# Nanobody design against a PqqD family protein

The target is a PqqD family protein from Bacteroidota, possibly one domain of a longer chain. The site is a helical surface bordered by loops and a short stretch of strand.

Target sequence: MKLRKDLMLRNLGDEYVIIDPEQDMIDMSKVYTLNETAAFLWRELQGEEFSVATVTEVLLTYYNVDRAIAEADALRLVQDFERQGLLTE

Starting nanobody (VHH): QVQLQESGGGLVQAGGSLRLSCAASGHTSSIGDMGWFRQAPGKEREFVGAISLIRGRPSYADSVKDRFTISRDNAKNTVYLEMNNLKPEDTAVYYCAAVYLLSLSISSPENVAYWGQGTQVTVSS

In silico complex, binder last:
């Protein structure tokens, strides 16, 4: 899977916001924001083919977490991104 | 599992101050951010502010930015909300909230993984 390449991650004030620059009108219910760990992950994965395992290994590399926690968080994030339409095949 | 326990709520006069605490227990290394929501009678639950447990960067709703301060003590797995210059419109049940390490922003209540039971804050005029 890949992140949609047409999406942009921006720092707006204290928030990490995913912006679709092709949006014809502003729909505030479709504004997606990430916490700082998820924003770091977005930048690491941009342009890359990845899996849940890829996300797990990034967490284990950069954060002090157990593998079981990293696997659970990675799966949840990928499911959230899929549900929100942020991924491609 | 993570449990969140708020304390420090109560009755205070307008212009006064109050400090809320939220202690986290259980699998606390699985939490990326902690923060506060509030719900006044007849209103939806609204974001107040949050802090990253990783880098300690706070964020605030515009309505409270100049009056409220969020801080953390990671050794105690505790987050504080210091509320100053309180107004009657700050009267609400205040809820501690937490999100997973990798998450959408805590500022949306649908992203919250764990909620506290809530503590009442009442600001009299």
């Amino acid at each position: 899977m890949k992140l949609r390449k047409d999406l942009m991650l921006r720092n707006l004030g204290d928030e990490y916001v995913i912006i679709d620059p092709e949006q014809d009108m502003i729909d505030m219910s479709k504004v997606y924001t990430l916490n700082e760990t998820a924003a770091f992950l977005w930048r690491e994965l941009q342009g890359e083919e990845f899996s849940v395992a890829t996300v797990t290994e990034v967490l284990l590399t950069y954060y002090n977490v157990d593998r079981a926690i990293a696997e659970a968080d990675a799966l949840r994030l990928v499911q959230d991104f899929e549900r929100q339409g942020l991924l491609t095949e | 599992q993570v449990q969140l326990q708020e304390s420090g709520g109560g009755l205070v006069q307008a212009g006064g101050s109050l400090r809320l605490s939220c202690a986290a227990s259980g699998h606390t290394s699985s939490i990326g951010d902690m923060g506060w929501f509030r719900q006044a009678p007849g209103k939806e639950r609204e974001f107040v502010g949050a802090i990253s447990l990783i880098r300690g960067r706070p964020s605030y709703a515009d309505s409270v930015k100049d009056r409220f301060t969020i801080s953390r003590d990671n050794a105690k797995n505790t987050v504080y909300l210091e509320m100053n210059n309180l107004k009657p419109e700050d009267t609400a049940v205040y809820y501690c909230a937490a999100v997973y390490l990798l998450s959408l922003s805590i500022s949306s209540p649908e992203n919250v993984a764990y909620w506290g039971q809530g503590t009442q804050v009442t600001v009299s005029s």

Numbering runs sequentially along each chain, not by an antibody scheme. Every structure and outcome here is computed, and none has been measured.

The nanobody's CDR3 runs along target Thr33 to Asn35 and reaches the helices, with CDR1 near target Asn35 and Ile69, and CDR2 near target Asp14, Glu36 and Tyr63. Mutations are always in the nanobody. Each variant is built on and compared with the current lead, initially the starting design.

## CDR3 and its neighbours along target Asn35

Keep, cut or indifferent: aspartate in place of Tyr100, with phenylalanine in place of Leu102?

Prediction: Cut; binding worsens sharply. No reliable complex emerges. In the lead, Tyr100 rests against target Arg76, while Leu102 sits among target Thr37, Ala38, Leu41, Leu59, Asp73 and Leu77. Aspartate gives up a ring and adds charge near target Asp73, and phenylalanine may crowd the largely hydrophobic pocket. Either could be responsible.

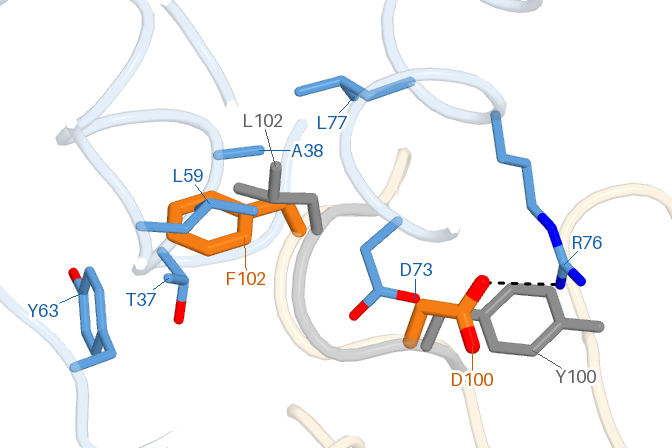
Phenylalanine in place of Leu102 and aspartate in place of Tyr100 near target Leu59, Asp73 and Arg76, with old side chains gray, new ones orange and target residues blue. Throughout, dashed lines are the polar contacts of just the one model drawn; only those that persist from model to model count as bonds in the text.

How would you describe the impact of arginine in place of Ser52, threonine in place of Ser103 and tyrosine in place of Leu104?

Prediction: Negligible, most likely. Arg52 turns a hydrogen bond with target Glu36 into a salt bridge, and Thr103 preserves the backbone bonds to target Asn35. Where Leu104 only grazed the surface, Tyr104 lies against target Tyr32, Thr33, Leu34 and Phe81 and hydrogen-bonds to target Asp80. These added contacts leave the lack of gain unexplained, and the lead stands.

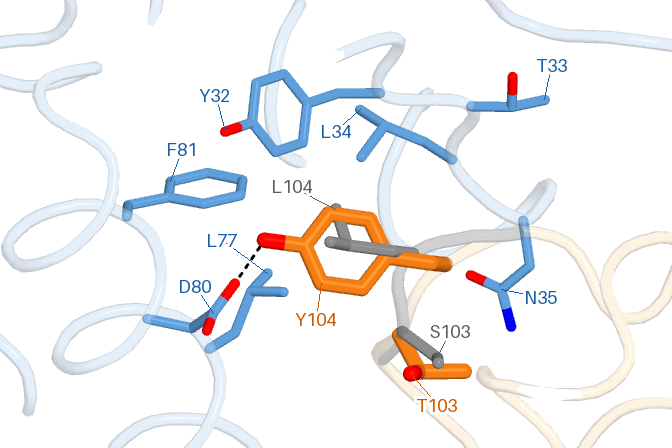
Tyrosine in place of Leu104 and threonine in place of Ser103, with target Tyr32, Asn35, Asp80 and Phe81.

Does isoleucine in place of Arg57, with aspartate in place of Tyr100, bring stronger binding than the current lead's?

Prediction: No, binding weakens greatly. The model finds no convincing placement. Isoleucine cannot make Arg57's salt bridge to target Asp14, and aspartate again removes the ring beside target Arg76. Its recurrence casts suspicion on Asp100 without isolating it.

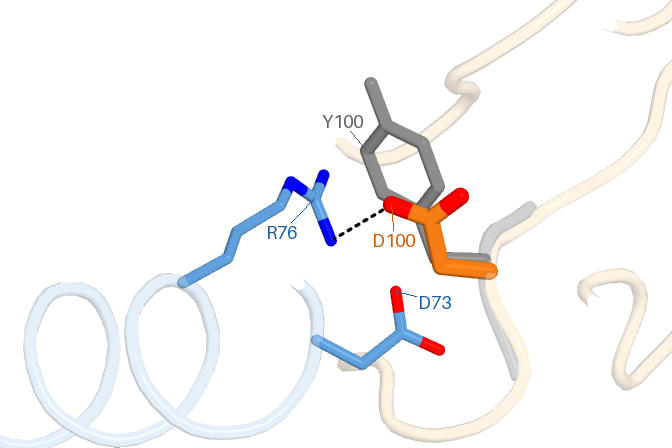
Aspartate in place of Tyr100, beside target Asp73 and Arg76.

What is the call on serine in place of Gly32 and lysine in place of Arg55?

Prediction: Cut; binding worsens. Ser32 hydrogen-bonds to target Asn35, which glycine hardly reached, and Lys55 retains arginine's packing and salt bridge with target Glu36. The contacts do not account for the decline.

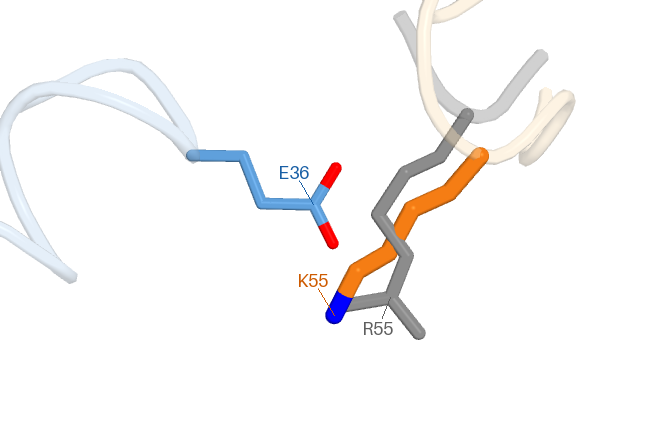
Lysine in place of Arg55, beside target Glu36.

What impact do glutamine in place of Leu101 and tyrosine in place of Leu102 have?

Prediction: Strongly negative, most likely. The nanobody has no dependable pose. Leu101 lies against target Thr37, its backbone bonding to target Asn35, Thr37 and Asp73, while Leu102 fills the pocket. Making both more polar, and one much bulkier, plausibly unseats the loop.

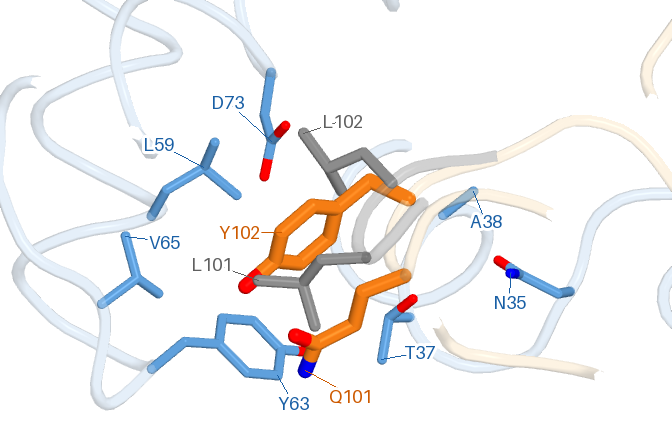
Tyrosine in place of Leu102 and glutamine in place of Leu101, with target Thr37, Leu59, Tyr63 and Asp73.

Is binding stronger with tyrosine in place of Val99, arginine in place of Leu101 and threonine in place of Ser105?

Prediction: No, it is far weaker. No credible complex forms. Val99 only skims target Asn35, whereas Ser105 hydrogen-bonds to target Glu15 and pairs its backbone with target Thr33. All the replacements are larger, and arginine brings charge to a leucine's packing site, so crowding or poor charge burial is possible.

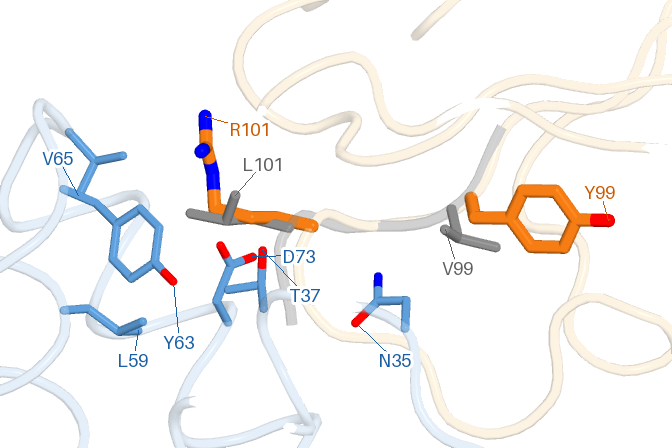
Arginine in place of Leu101 and tyrosine in place of Val99, with target Asn35, Thr37 and Tyr63.

Keep or cut isoleucine in place of Ser103, with asparagine in place of Ser107?

Prediction: Cut; binding worsens. Ile103 keeps the backbone bonds to target Asn35 and adds packing there, while position 107 stays marginal. However, Tyr100 loses its backbone bond to target Asn35, and Leu101 its packing on target Thr37. The larger side chain at 103 may disturb its neighbours.

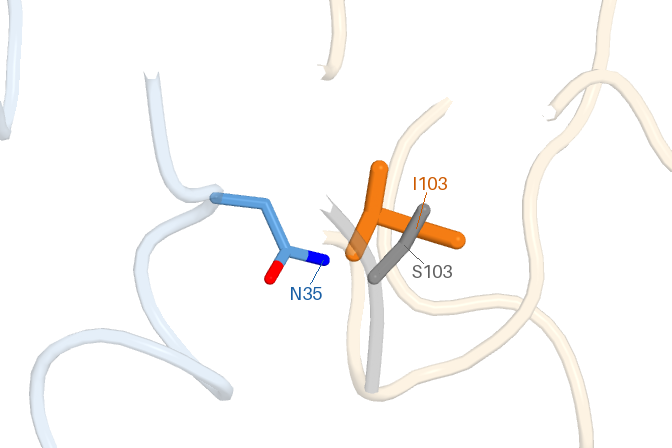
Isoleucine in place of Ser103, beside target Asn35.

How do threonine in place of Ser52 and tyrosine in place of Ser103 affect binding?

Prediction: Very negatively, most likely. The placement becomes unreliable. Threonine could in principle keep Ser52's hydrogen bond to target Glu36. A ring at 103, where the backbone hugs target Asn35, seems the likelier obstacle, though the two are not tested apart.

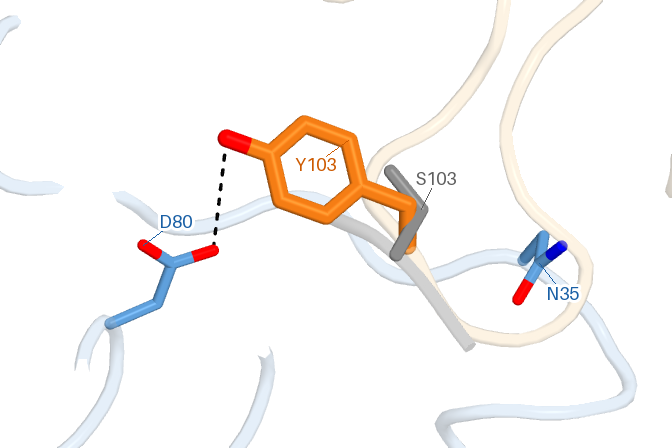
Tyrosine in place of Ser103, with target Asn35 and Asp80.

Do histidine in place of Arg57, glutamine in place of Leu101 and glutamine in place of Ser103 strengthen binding?

Prediction: No, binding weakens greatly. The model cannot settle on a complex. Histidine is a poor substitute in the salt bridge to target Asp14, and the glutamines put long polar side chains on the segment that grips target Asn35. Their separate costs are unknown.

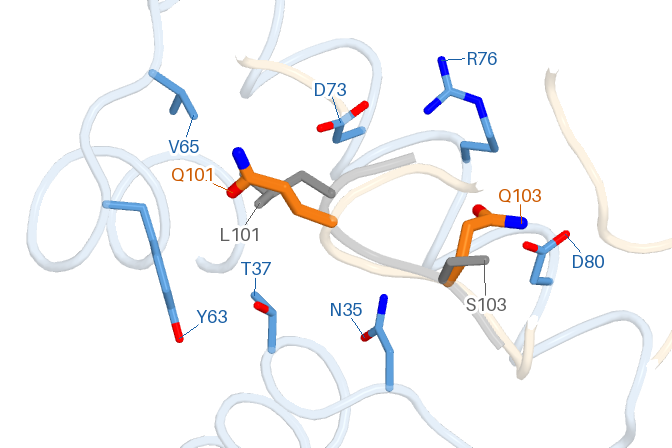
Glutamine in place of both Leu101 and Ser103, with target Asn35, Thr37 and Asp80.

What is the verdict on aspartate in place of Tyr100, phenylalanine in place of Leu102 and proline in place of Ser105?

Prediction: Cut; binding worsens sharply. Again no pose is trustworthy. The first two mutations have already fared badly together, so little is learned about proline, although it lacks the backbone NH that could help Ser105 pair with target Thr33.

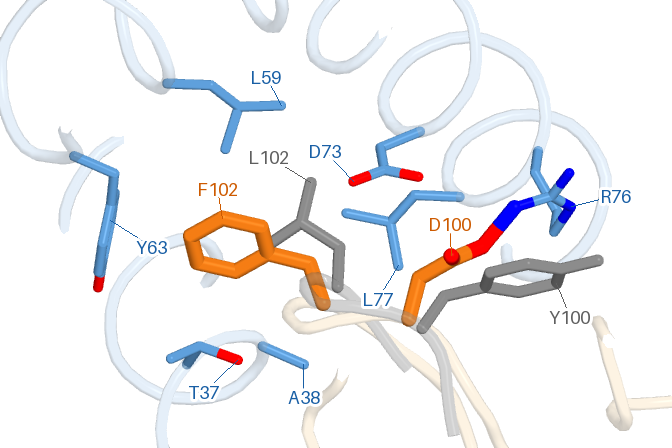
Phenylalanine in place of Leu102 and aspartate in place of Tyr100, with target Ala38, Arg76 and Leu77.

## CDR1, CDR2 and the rim of the site

How would you describe the effect of glutamate in place of Asp33 and glycine in place of Ser52?

Prediction: Strongly negative, most likely. No well-defined complex remains. Asp33 and Ser52 hydrogen-bond to target Asn35 and Glu36 respectively. Glutamate may overshoot the first partner, and glycine has no hydroxyl for the second.

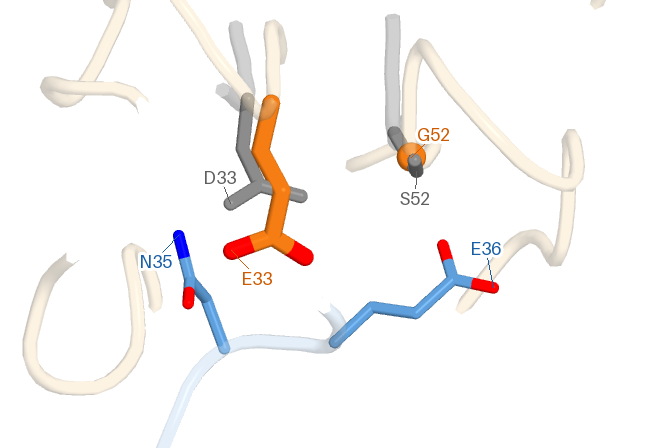
Glutamate in place of Asp33 and glycine in place of Ser52, with target Asn35 and Glu36.

Does binding strengthen with lysine in place of Ser29, phenylalanine in place of Gly32 and alanine in place of Ser105?

Prediction: No, it weakens greatly. The pose is too uncertain to read. Ser29 only brushes target Val65 and Ile69, and Gly32 may leave too little room for a ring near target Asn35. Alanine also removes the hydroxyl that Ser105 offers target Glu15.

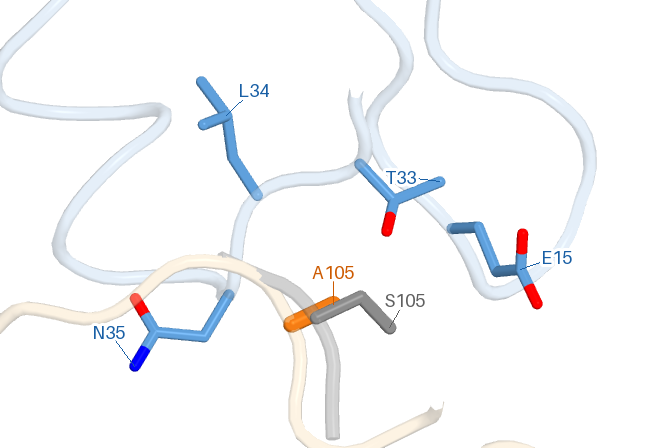
Alanine in place of Ser105, with target Glu15 and Thr33.

Keep, cut or indifferent: phenylalanine in place of Ile54, with glutamine in place of Arg57?

Prediction: Indifferent; binding is about flat. Phe54 leans on target Tyr63 as isoleucine did, while Gln57 gives up the salt bridge to target Asp14 and finds no lasting partner. That bridge appears dispensable, unless the new ring compensates. The lead is unchanged.

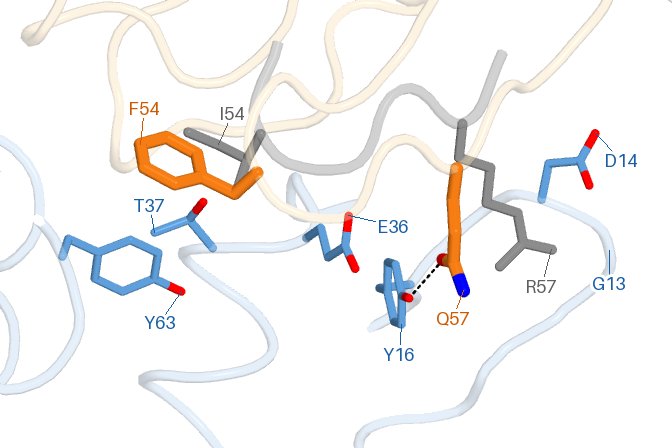
Phenylalanine in place of Ile54 and glutamine in place of Arg57, with target Asp14 and Tyr63.

## The helical face and its surroundings

What is the impact of methionine in place of Tyr100 and isoleucine in place of Leu102?

Prediction: Negative, most likely. Met100 keeps the backbone bond to target Asn35 but packs against target Asp73 instead of Arg76. Ile102 stays in the pocket yet no longer reaches target Leu41. Branching closer to the backbone may fill the pocket less well, though the missing ring could matter too.

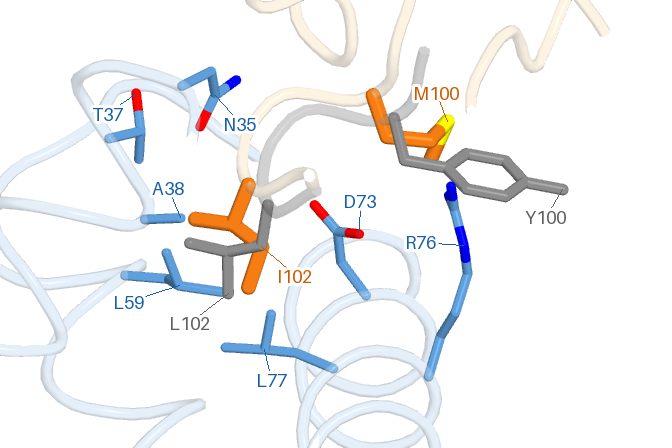
Isoleucine in place of Leu102 and methionine in place of Tyr100, with target Leu59, Asp73, Arg76 and Leu77.

Do asparagine in place of Arg55 and histidine in place of Tyr100 bring stronger binding?

Prediction: Yes, stronger binding results. This variant becomes the current lead. Asn55 replaces the salt bridge to target Glu36 with a hydrogen bond, while Ser52 loses its own bond there. His100 preserves the backbone bond to target Asn35 and the packing on target Arg76. Elsewhere, Arg57 gains a bond to target Tyr16, and Leu101 meets target Val65. A compact polar ring may suit this charged patch, but the credit cannot be divided.

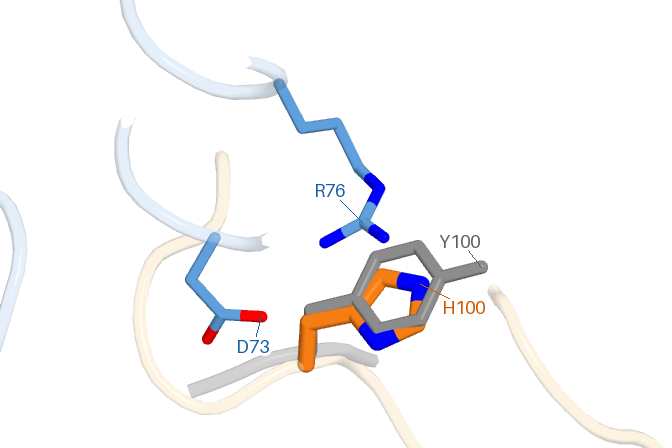
Histidine in place of Tyr100, beside target Asp73 and Arg76.

What is the call on asparagine in place of Ser29 and phenylalanine in place of Leu102?

Prediction: Cut; binding worsens sharply. Asn29 gains a bond to the backbone of target Asn64. Phe102 occupies the pocket and touches target Tyr63, but its backbone bond shifts from target Asp73 to Arg76. His100 loses its backbone bond to target Asn35, and Ile54 leaves target Tyr63. The ring seems to fit only by displacing the nanobody.

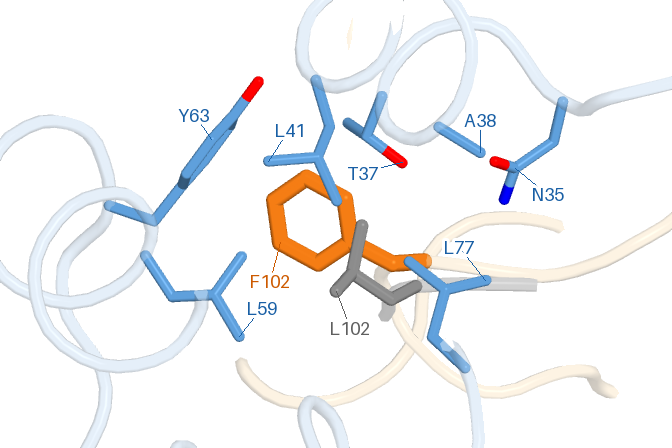
Phenylalanine in place of Leu102, among target Ala38, Leu41, Leu59, Tyr63 and Leu77.

How would you rate isoleucine in place of Gly32, aspartate in place of Arg57 and glutamine in place of Ser103?

Prediction: Strongly negative, most likely. No plausible pose is found. Positions 32 and 103 both gain bulk beside target Asn35. Aspartate replaces an arginine bonded to target Tyr16 and may be repelled by nearby target Asp14.

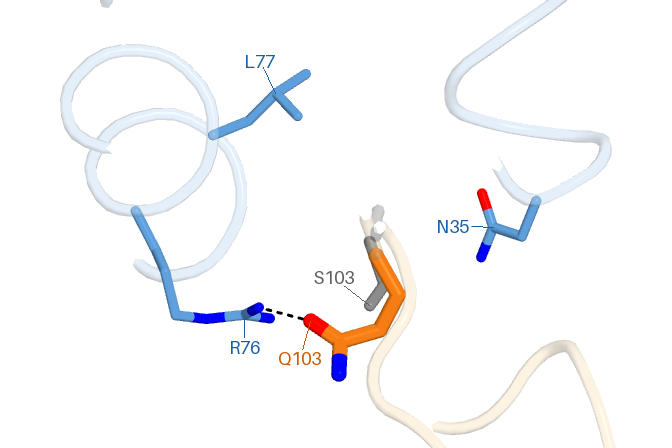
Glutamine in place of Ser103, with target Asn35, Arg76 and Leu77.

Is binding stronger with asparagine in place of Asp33, asparagine in place of Ser59 and phenylalanine in place of Leu104?

Prediction: Yes, stronger binding results. All three mutations enter the current lead. Asn33 holds the hydrogen bond to target Asn35 without a charge, while Asn59 loosens contact with target Asp14. Unlike the barely engaged leucine, Phe104 nestles against target Tyr32, Leu34, Phe81, Gln84 and Leu86. Ser52 regains target Glu36 and His100 bonds to target Arg76, although Leu101 and Arg57 lose contacts.

Covering this hydrophobic patch is a plausible source of the gain. Yet tyrosine reached much of it in a variant that was flat, so the missing hydroxyl or the accompanying mutations may matter.

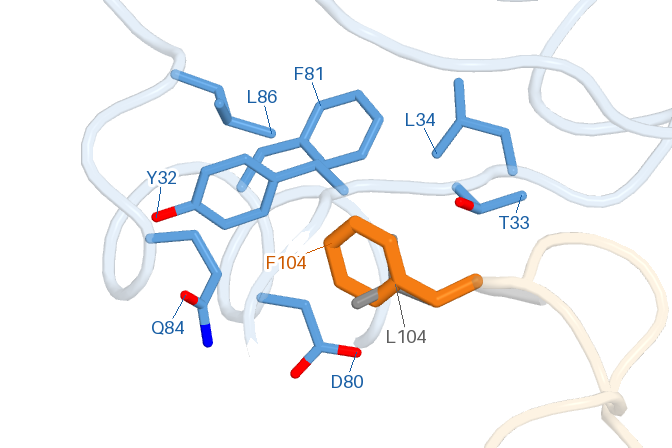
Phenylalanine in place of Leu104, among target Tyr32, Leu34, Phe81, Gln84 and Leu86.

Keep or cut isoleucine in place of Ser30, with methionine in place of Ser107?

Prediction: Cut; binding worsens. Ile30 extends serine's contact with target Ile69 to target Asp73, and Met107 newly touches target Glu15. Meanwhile Leu102 loses its packing on target Ala38 and its backbone bond to target Asp73. Gains at the edge apparently come at the centre's expense.

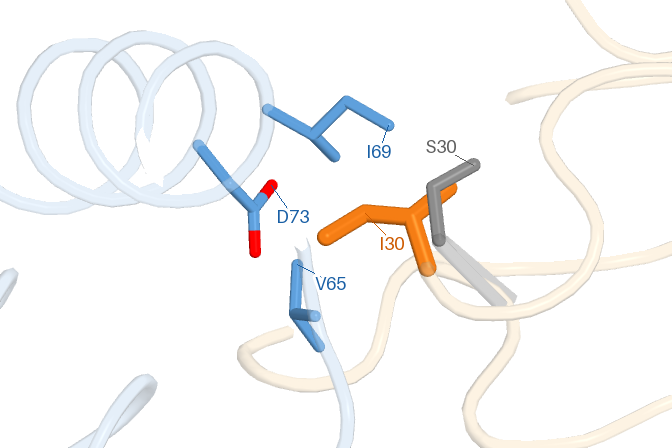
Isoleucine in place of Ser30, with target Val65, Ile69 and Asp73.

## What the target wants from a binder

The best design carries asparagine in place of Asp33, Arg55 and Ser59, histidine in place of Tyr100 and phenylalanine in place of Leu104. It is predicted to bind far better than the start, with a confidently modelled interface.

Final sequence: QVQLQESGGGLVQAGGSLRLSCAASGHTSSIGNMGWFRQAPGKEREFVGAISLINGRPNYADSVKDRFTISRDNAKNTVYLEMNNLKPEDTAVYYCAAVHLLSFSISSPENVAYWGQGTQVTVSS

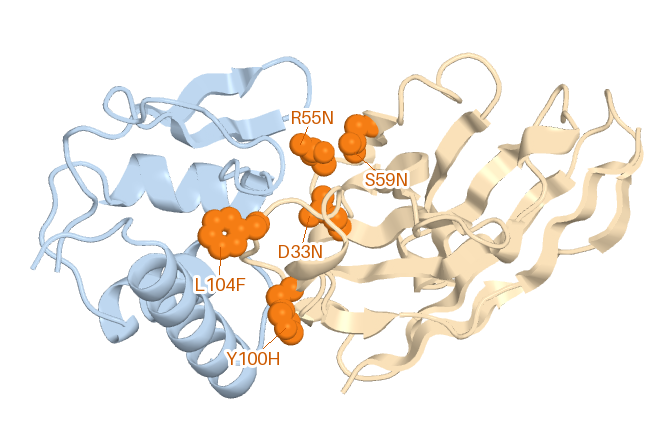
The whole final complex, with the target pale blue, the nanobody pale orange and side chains that differ from the start as orange spheres.

The predictions favor a CDR3 whose backbone bonds to target Thr33, Asn35 and Asp73. Along it, they favor histidine at 100 against target Arg76, leucine at 101 on target Thr37 and Tyr63, and leucine at 102 in the pocket lined by target Ala38, Leu41, Leu59 and Leu77. Small serines suit 103 and 105, and phenylalanine at 104 covers the patch around target Leu34 and Phe81.

Around this core, they favor short polar side chains at 33 and 52 for target Asn35 and Glu36, and a hydrophobic one at 54 for target Tyr63. The CDR2 salt bridges appear optional.

They disfavor aspartate at 100, long polar side chains at 101, rings at 102, bulk at 32 or 103, and edge contacts that disturb Leu102. Since every variant combines mutations, these single-position preferences remain inferences.